The target is a zinc peptidase from Syntrophomonadaceae.

Target sequence: MAFDILRLFATRGNTMLEMYKIAERENIDIEWQDFIPPVRGIYWAPTGIPPVIWLDKSLEHNHRLLRCVMAEELGHHFTTAGNCLCRTYFNYRDRLNVSRAEYRALRWAAEYLIPKRRLQKALRAGNDTLWGLAELFDVTEEMMKFRLGLMKCT

Starting binder sequence: MTAEEILEEIEELEEMFEEFRETGDVELGYEVRKKVPQIYKDIAQSEDDEEALQNLSDQLFDLQGEYA

Here is the predicted structure of the unmutated complex.
């Protein structure tokens, strides 16, 4: 684990490492946990103690989903004032119809992982398939689909 | 663990939450935060009824929300 992370950091950028650094600066603990489906992550900021991000251990073997889940949990931290408890599932569409707060967190995550300038550059270069864009940005197809939808609405 | 035993853990946790709320004891707050994932783990490892375990997971999440 530590060797692989350091080697990737030394040879190229790593968004997961950036998110770990963000969490450290924000005094957010990150811990691996055992959940049952459909839960993949939890952000919990209880009153009186520092916030925690809990990542389901099954994410260890799905690096794109892990990046998306971690980014969404950070999104909750940055887009919600005060205390917060949020669960992250696979299916974004069902969750997005539930609350505006969840939408803002997911939007933050999508824009963080898939910055507008880089996305526009990729599109101009001829990358126009969902799977190809998801591979290029190292995110799930569902996350990329959400991000592309934000370009239409904004 | 059985669903009944896990429910007892959640009830004990609820008592700890109430004590934390009343006292503001930071050490107790950290103990509560440690106990929650232990219960999620017990749920994940249980061989009891799937619907009962899902209900317990939702119940635990709802309890956390009362203290967010």
């Amino acid at each position: 684990m530590a060797f692989d992370i350091l080697r990737l950091f030394a040879t190229r950028g790593n968004t997961m490492l950036e998110m770990y650094k963000i969490a450290e600066r924000e005094n957010i603990d990150i811990e691996w946990q055992d959940f049952i489906p459909p839960v993949r992550g939890i952000y919990w900021a209880p009153t009186g103690i520092p916030p925690v991000i809990w990542l389901d251990k099954s994410l260890e073997h799905n690096h794109r989903l892990l990046r998306c889940v971690m980014a969404e949990e950070l999104g909750h931290h940055f887009t919600t004032a005060g205390n917060c408890l949020c669960r992250t599932y696979f299916n974004y569409r069902d969750r997005l119809n539930v609350s505006r707060a969840e939408y803002r967190a997911l939007r933050w995550a999508a824009e963080y992982l898939i910055p507008k300038r880089r996305l526009q550059k990729a599109l101009r270069a001829g990358n126009d398939t969902l799977w190809g864009l998801a591979e290029l940005f190292d995110v799930t197809e569902e996350m990329m689909k959400f991000r592309l939808g934000l370009m239409k609405c904004t | 663990m059985t669903a009944e035993e896990i429910l007892e853990e959640i009830e004990e946790l609820e008592e700890m939450f109430e004590e934390f709320r009343e006292t503001g004891d930071v050490e107790l707050g950290y103990e509560v935060r440690k106990k929650v994932p232990q219960i999620y783990k017990d749920i994940a490892q249980s061989e009891d009824d799937e619907e009962a375990l899902q209900n317990l997971s939702d119940q635990l999440f709802d309890l956390q929300g009362e203290y967010a």

All structures and binding outcomes here are computed predictions, not laboratory measurements.

What does R33M + A44Q do to the starting binder, the first template? Binder R33 forms a salt bridge with target D29, lies against W44, I49 and V52, and hydrogen-bonds to the P50 backbone. Binder A44 touches target D34.

Result: A predicted loss. M33 keeps the nonpolar contacts but neither polar bond, which may outweigh Q44's new hydrogen bond to the target's F35 backbone.

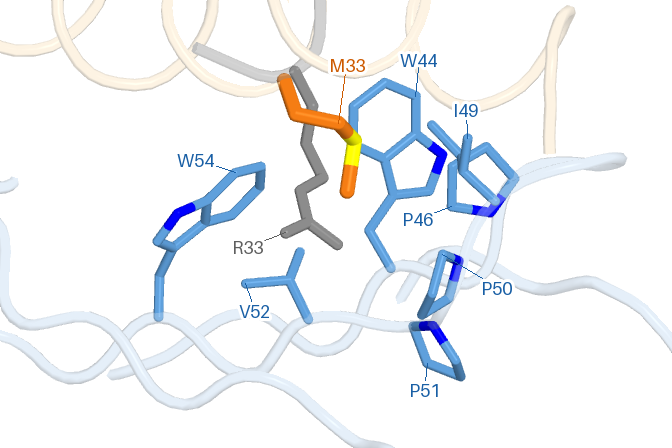
R33M near target W44, I49 and V52, with the old side chain gray, the new one orange and target residues blue. Each close-up shows one of several predicted models, with close polar atoms joined by dashes; the discussion ignores those that don't recur across predictions.

How does P37I + A44Q compare with the template? Binder P37 rests on target Q33 and W54, and A44 on target D34.

Result: The pair is predicted to be tolerated, and the template stays. I37 keeps proline's partners, while Q44 also reaches target F35 and I36. This tolerance points to R33M as the likelier cause of the previous loss.

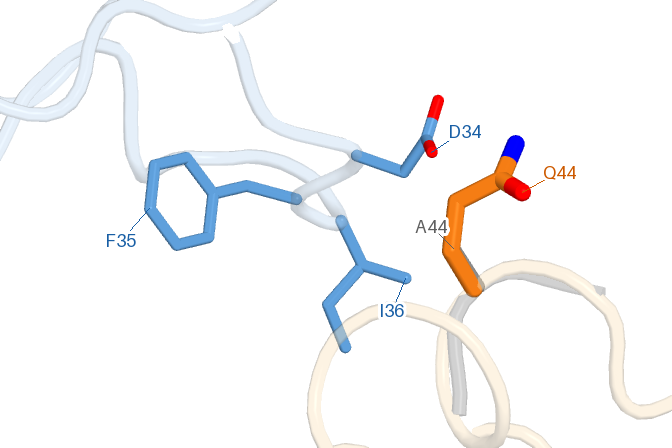
A44Q beside target D34, F35 and I36.

What follows from A44N + L53Y? Binder A44 meets target D34, and L53 only grazes target I36.

Result: This candidate is less likely to bind, by the model. N44 trades D34 for I36, Y53 finds no stable partner, and binder S57 loses I36. Packing around this target loop may be disturbed.

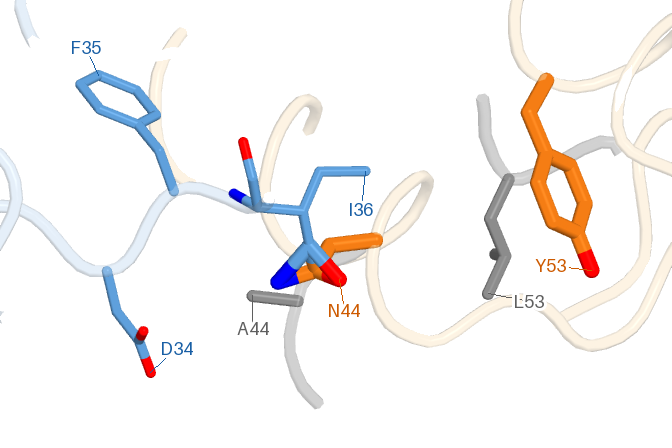
A44N and L53Y with target D34, F35 and I36.

How does V36R + K41F fare? Binder V36 sits against target W44 and W54, while K41 brushes target D34.

Result: A large predicted loss, with no reliable placement of the binder. A long, charged arginine may fit poorly against the tryptophans, though F41 could also contribute.

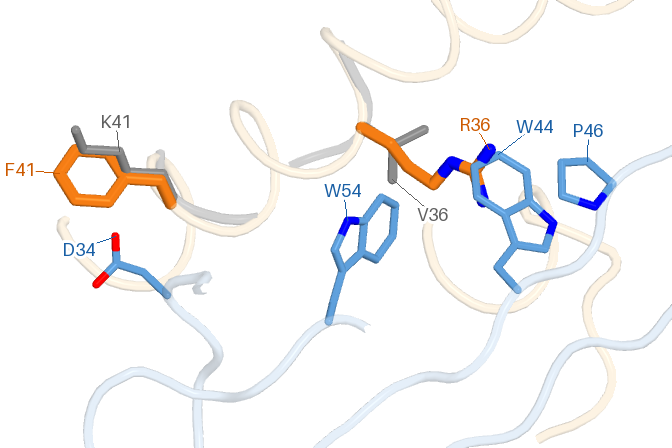
V36R and K41F overlaid on the template's pose, with target D34, W44 and W54.

What happens with F17W + Y40W? Binder F17 contacts target W44, and Y40 lies on target F35 and I42.

Result: The model predicts a loss. W40 retains those partners, but W17 leaves W44 and merely skims target P46 and T47. Binder F61 also loses target I42, suggesting that the larger rings unsettle the fit.

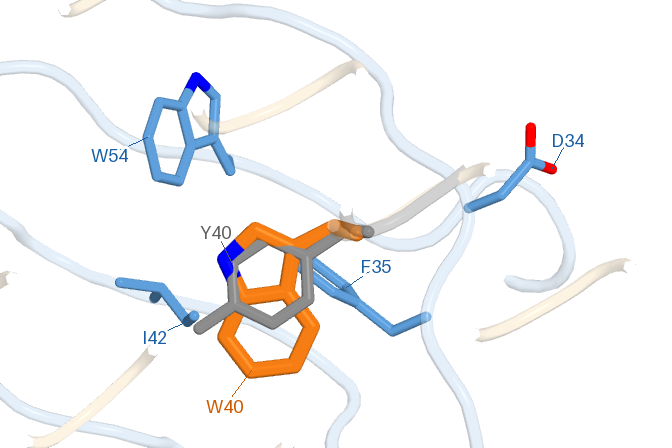
Y40W among target D34, F35, I42 and W54.

What is the effect of V32K + G65E? Binder V32 and G65 have only faint contact with target W44 and L85, respectively.

Result: These mutations are predicted to be damaging. Both new side chains remain peripheral, and binder F17 loses target W44. Charges beside these nonpolar residues may bring a cost without a compensating bond.

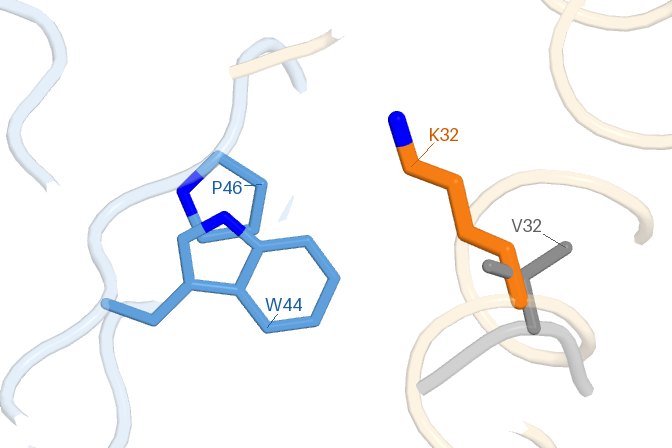
V32K near target W44 and P46.

Where does P37I + Y40D lead? Binder P37 touches target Q33 and W54, and Y40 covers target F35 and I42.

Result: Predicted binding falls sharply, and the model cannot settle on a pose. Since I37 was tolerated earlier, suspicion falls on D40, a short, charged side chain facing a hydrophobic patch.

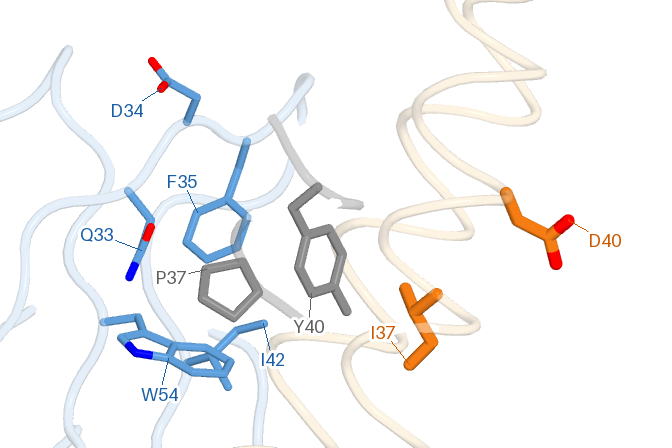
P37I and Y40D overlaid on the template's pose, with target Q33, F35, I42 and W54.

What does F20W + K41T change? Binder F20 hardly reaches target T47, and K41 hardly reaches target D34.

Result: A predicted gain, making this candidate the template. W20 settles against target P46 and I49, while T41 and the backbone of binder P37 hydrogen-bond to target Q33. Broader nonpolar packing and the new bonds could both help, and their shares cannot be separated.

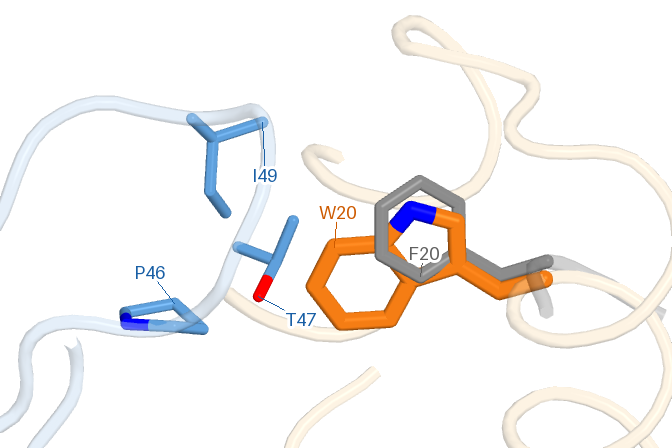
F20W beside target P46, T47 and I49.

How does A44W + Y67F compare? Binder A44 touches target D34, while Y67 has no lasting target contact.

Result: Predicted binding is essentially unchanged, so the template stays. The new tryptophan spreads over target D34, F35 and I36, and F67 grazes target P46 and T47. Extra contact at this edge apparently adds little.

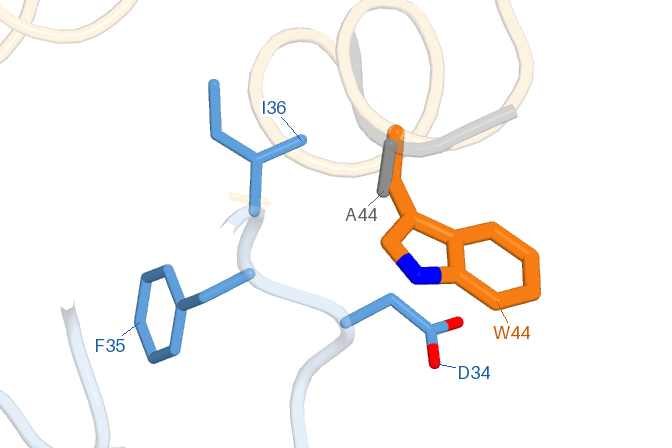
A44W with target D34, F35 and I36.

What comes of R33G + A44M? Binder R33 pairs with target D29, bonds to the P50 backbone and lies along W44, I49 and V52. Binder A44 meets target D34.

Result: The candidate is much less likely to bind, by the model. The binder shifts, M44 lands on target P38 and F90, and binder V36 loses both target tryptophans. Glycine probably removes an anchor and may also loosen the helix.

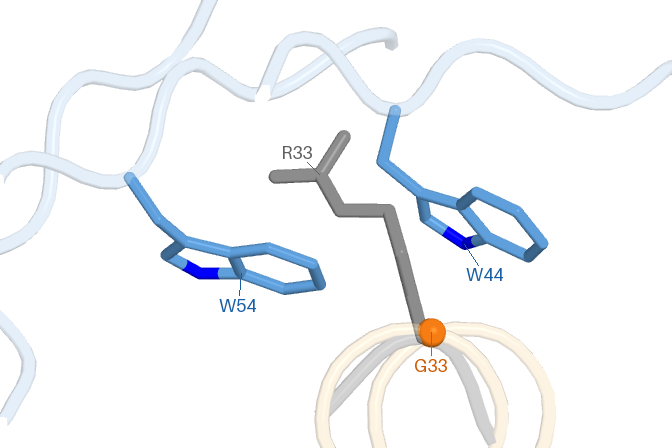
R33G near target W44 and W54, with the template overlaid on the new pose.

What does P37A + E66P do? Binder P37 rests on target W54 and bonds through its backbone to target Q33. Binder E66, in the terminal loop, has no steady partner.

Result: The pair is predicted to be advantageous and joins the template. A37 keeps the same contacts, and P66 makes no lasting ones. Binder R33 and Y40 now reach target W54, and A44 reaches target F35. Replacing a proline within the second helix may improve its seating, although an effect of P66 cannot be excluded.

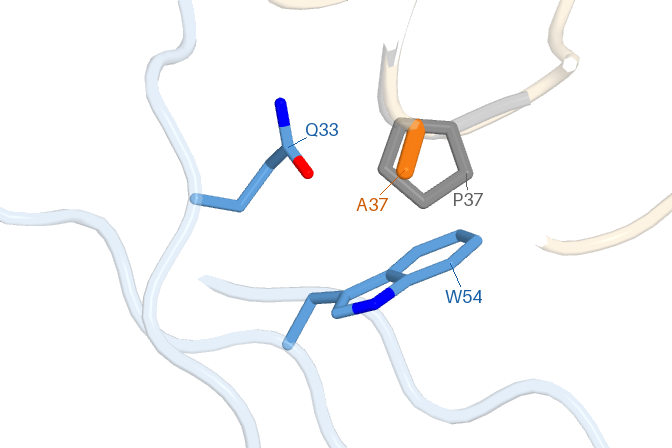
P37A beside target Q33 and W54.

How does T41A + G65S fare? Binder T41 hydrogen-bonds to target Q33, and G65 skims target L85.

Result: No clear predicted change, and the template is kept. A41 gives up the hydrogen bond, while S65 stays marginal. That bond therefore seems dispensable here.

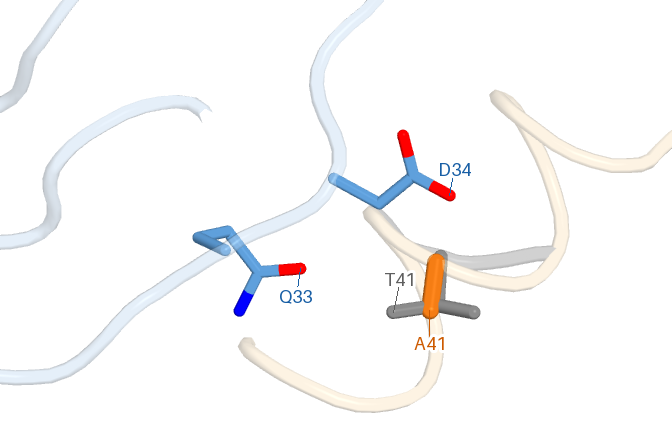
T41A near target Q33 and D34.

What happens with Y40F + Y67P? Binder Y40 contacts target Q33, F35, I42 and W54, while Y67 brushes target T47.

Result: The model predicts a loss. F40 no longer reaches W54, and P67 has no stable contact. Binder Q54 loses target I36 and P37, and Q64 loses target L85. Either mutation might have displaced the third helix.

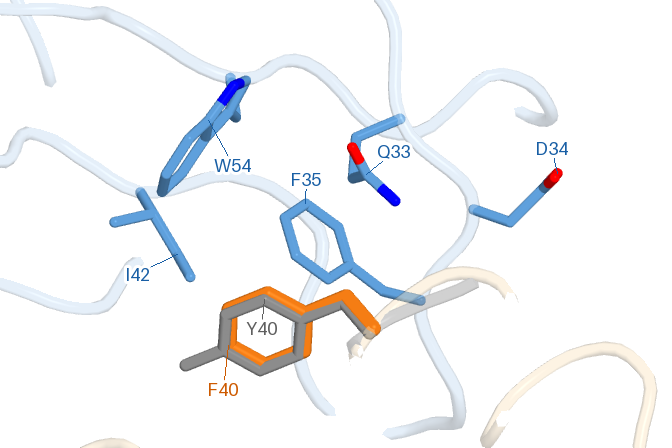
Y40F among target Q33, F35, I42 and W54.

What is the effect of G29M + R33F? Binder G29 lies just within reach of target I49. R33 now forms salt bridges with target D29 and E31 and runs along W44, I49, V52 and W54.

Result: This pair is predicted to be severely damaging, leaving no trustworthy pose. Phenylalanine cannot pair with the acids, and methionine may crowd the space glycine left open.

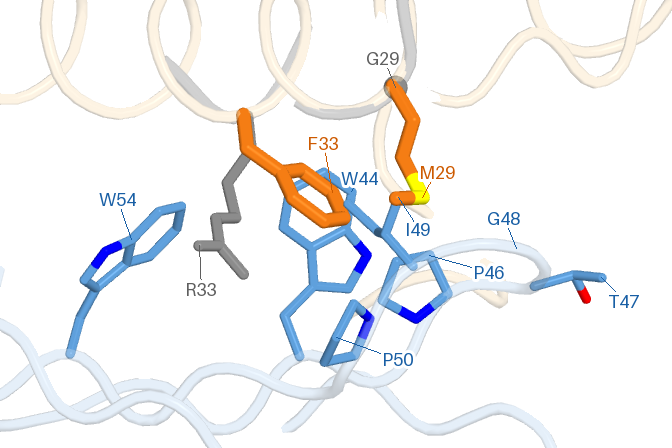
G29M and R33F overlaid on the template's pose, with target W44, I49, P50 and W54.

How does R33M + Y40N compare? Binder R33 links target D29 and E31 with the nonpolar surface around W44, and Y40 covers target F35, I42 and W54.

Result: A large predicted loss, with the binder's position uncertain. The candidate probably weakens two anchors together, removing the charge at 33 and the hydrophobic bulk at 40.

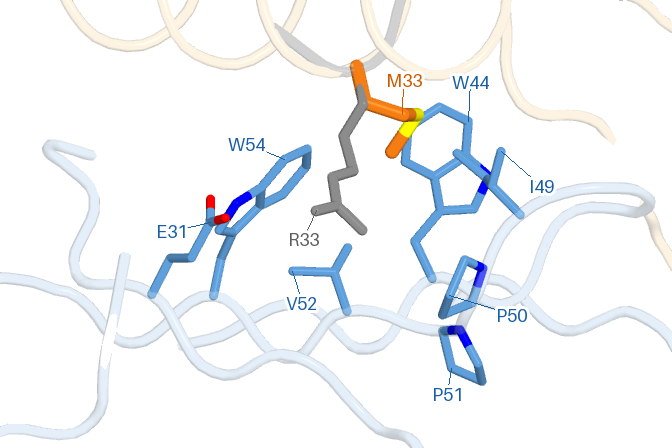
R33M overlaid on the template's pose, with target E31, W44, V52 and W54.

What follows from Y40L + T41S? Binder Y40 touches target Q33, F35, I42 and W54, and T41 bonds to Q33.

Result: The model predicts that both are tolerated together, and the template stands. L40 keeps all those partners except I42, while S41 hydrogen-bonds to target Q33 and D34. An aromatic ring seems optional at 40, though serine may be compensating.

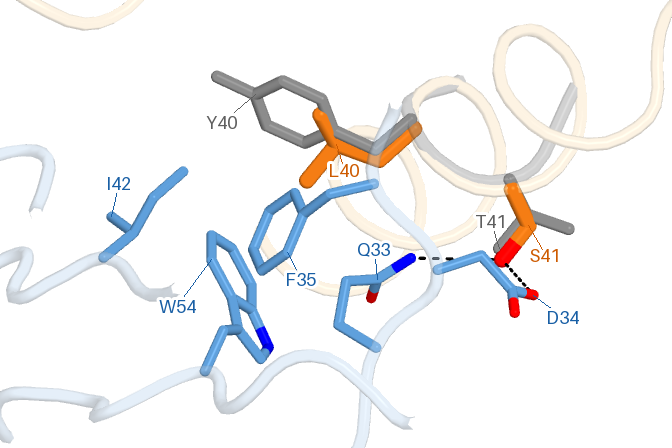
Y40L and T41S with target Q33, D34, F35 and W54.

Where does V26D + F61V lead? Binder V26 grazes target G48 and I49, while F61 nestles against target I42, L85, C86 and R87.

Result: Binding becomes far less likely, by the model, and no dependable pose emerges. Valine may be too short for the site F61 fills, and aspartate may be unwelcome beside I49.

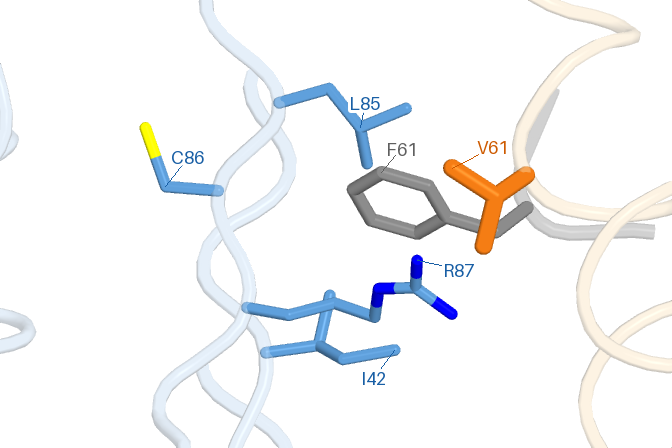
F61V overlaid on the template's pose, with target I42, L85, C86 and R87.

What does R33L + A44V do? Binder R33 engages target D29, E31 and the surface around W44, while A44 touches target D34 and F35.

Result: The predicted loss is large, and the binder cannot be placed with confidence. Position 44 has accepted bulkier residues, so the missing arginine is the likelier cause.

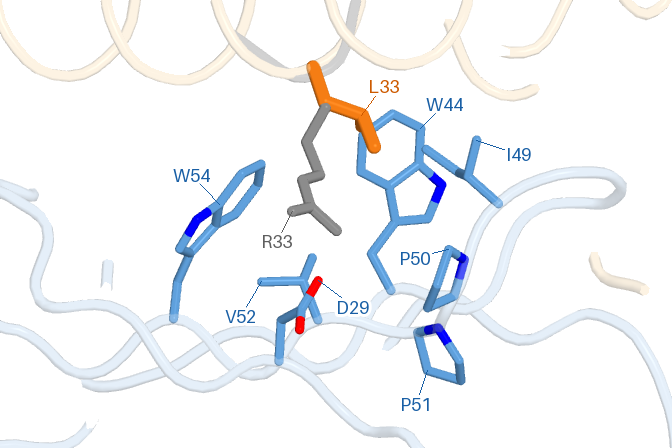
R33L overlaid on the template's pose, with target D29, W44, I49 and V52.

How does A44Y + F61L fare? Binder A44 meets target D34 and F35, and F61 contacts target I42, L85, C86 and R87.

Result: Predicted binding holds about level, and the template remains. Y44 touches only D34, while L61 keeps L85 and R87. Leucine reaches farther than valine and perhaps fills enough of the site.

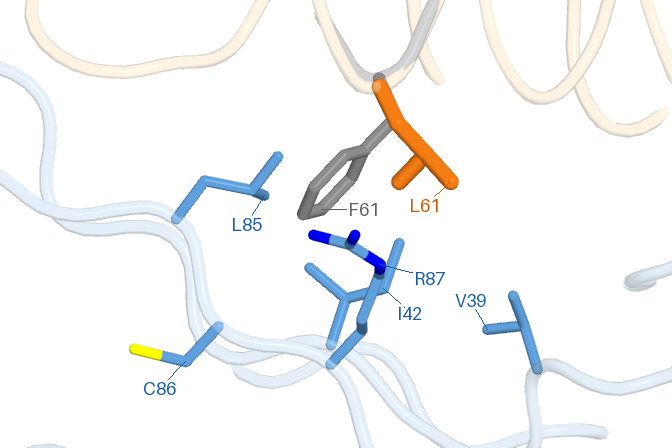
F61L among target I42, L85, C86 and R87.

The best design carries F20W + P37A + K41T + E66P. By the model, it is far more likely to bind than the starting binder, and its interface is predicted with confidence.

Final binder sequence: MTAEEILEEIEELEEMFEEWRETGDVELGYEVRKKVAQIYTDIAQSEDDEEALQNLSDQLFDLQGPYA

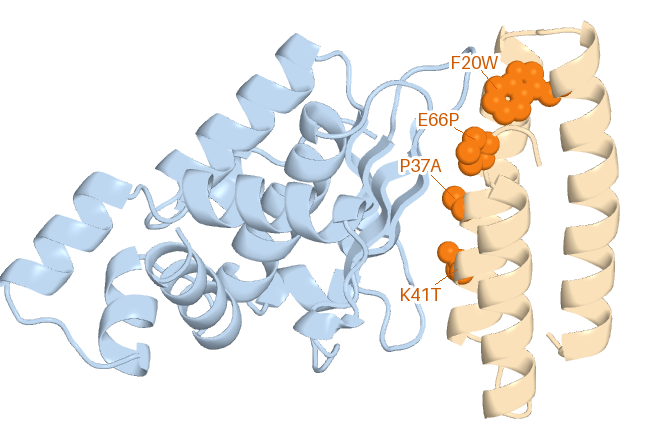
The final complex, with the target pale blue, the binder pale orange and the mutated side chains as orange spheres.

The predictions favor arginine at binder position 33, where its charged tip meets target D29 and E31 and its stem lies on the nonpolar surface. Every candidate replacing it loses ground, although each carries a second mutation. They also favor hydrophobic cover for target W44 and W54, supplied by binder F17 and V36, and sizeable nonpolar side chains at 40 and 61. Tyrosine at 40 faces target F35 and I42, phenylalanine at 61 faces target I42 and L85 to R87, and leucine is tolerated at either. Nearby, binder D58 pairs with target R87, though no candidate tests this.

Tryptophan at binder position 20, against target P46 and I49, and alanine at 37 are favored along with their companion mutations, T41 and P66. Small residues suit 41, and 44 accepts varied side chains without clear benefit. With the caveat that all mutations come in pairs, the predictions disfavor short polar residues at 40, valine at 61, tryptophans at 17 and 40 together, and new charges beside the target's hydrophobic surface.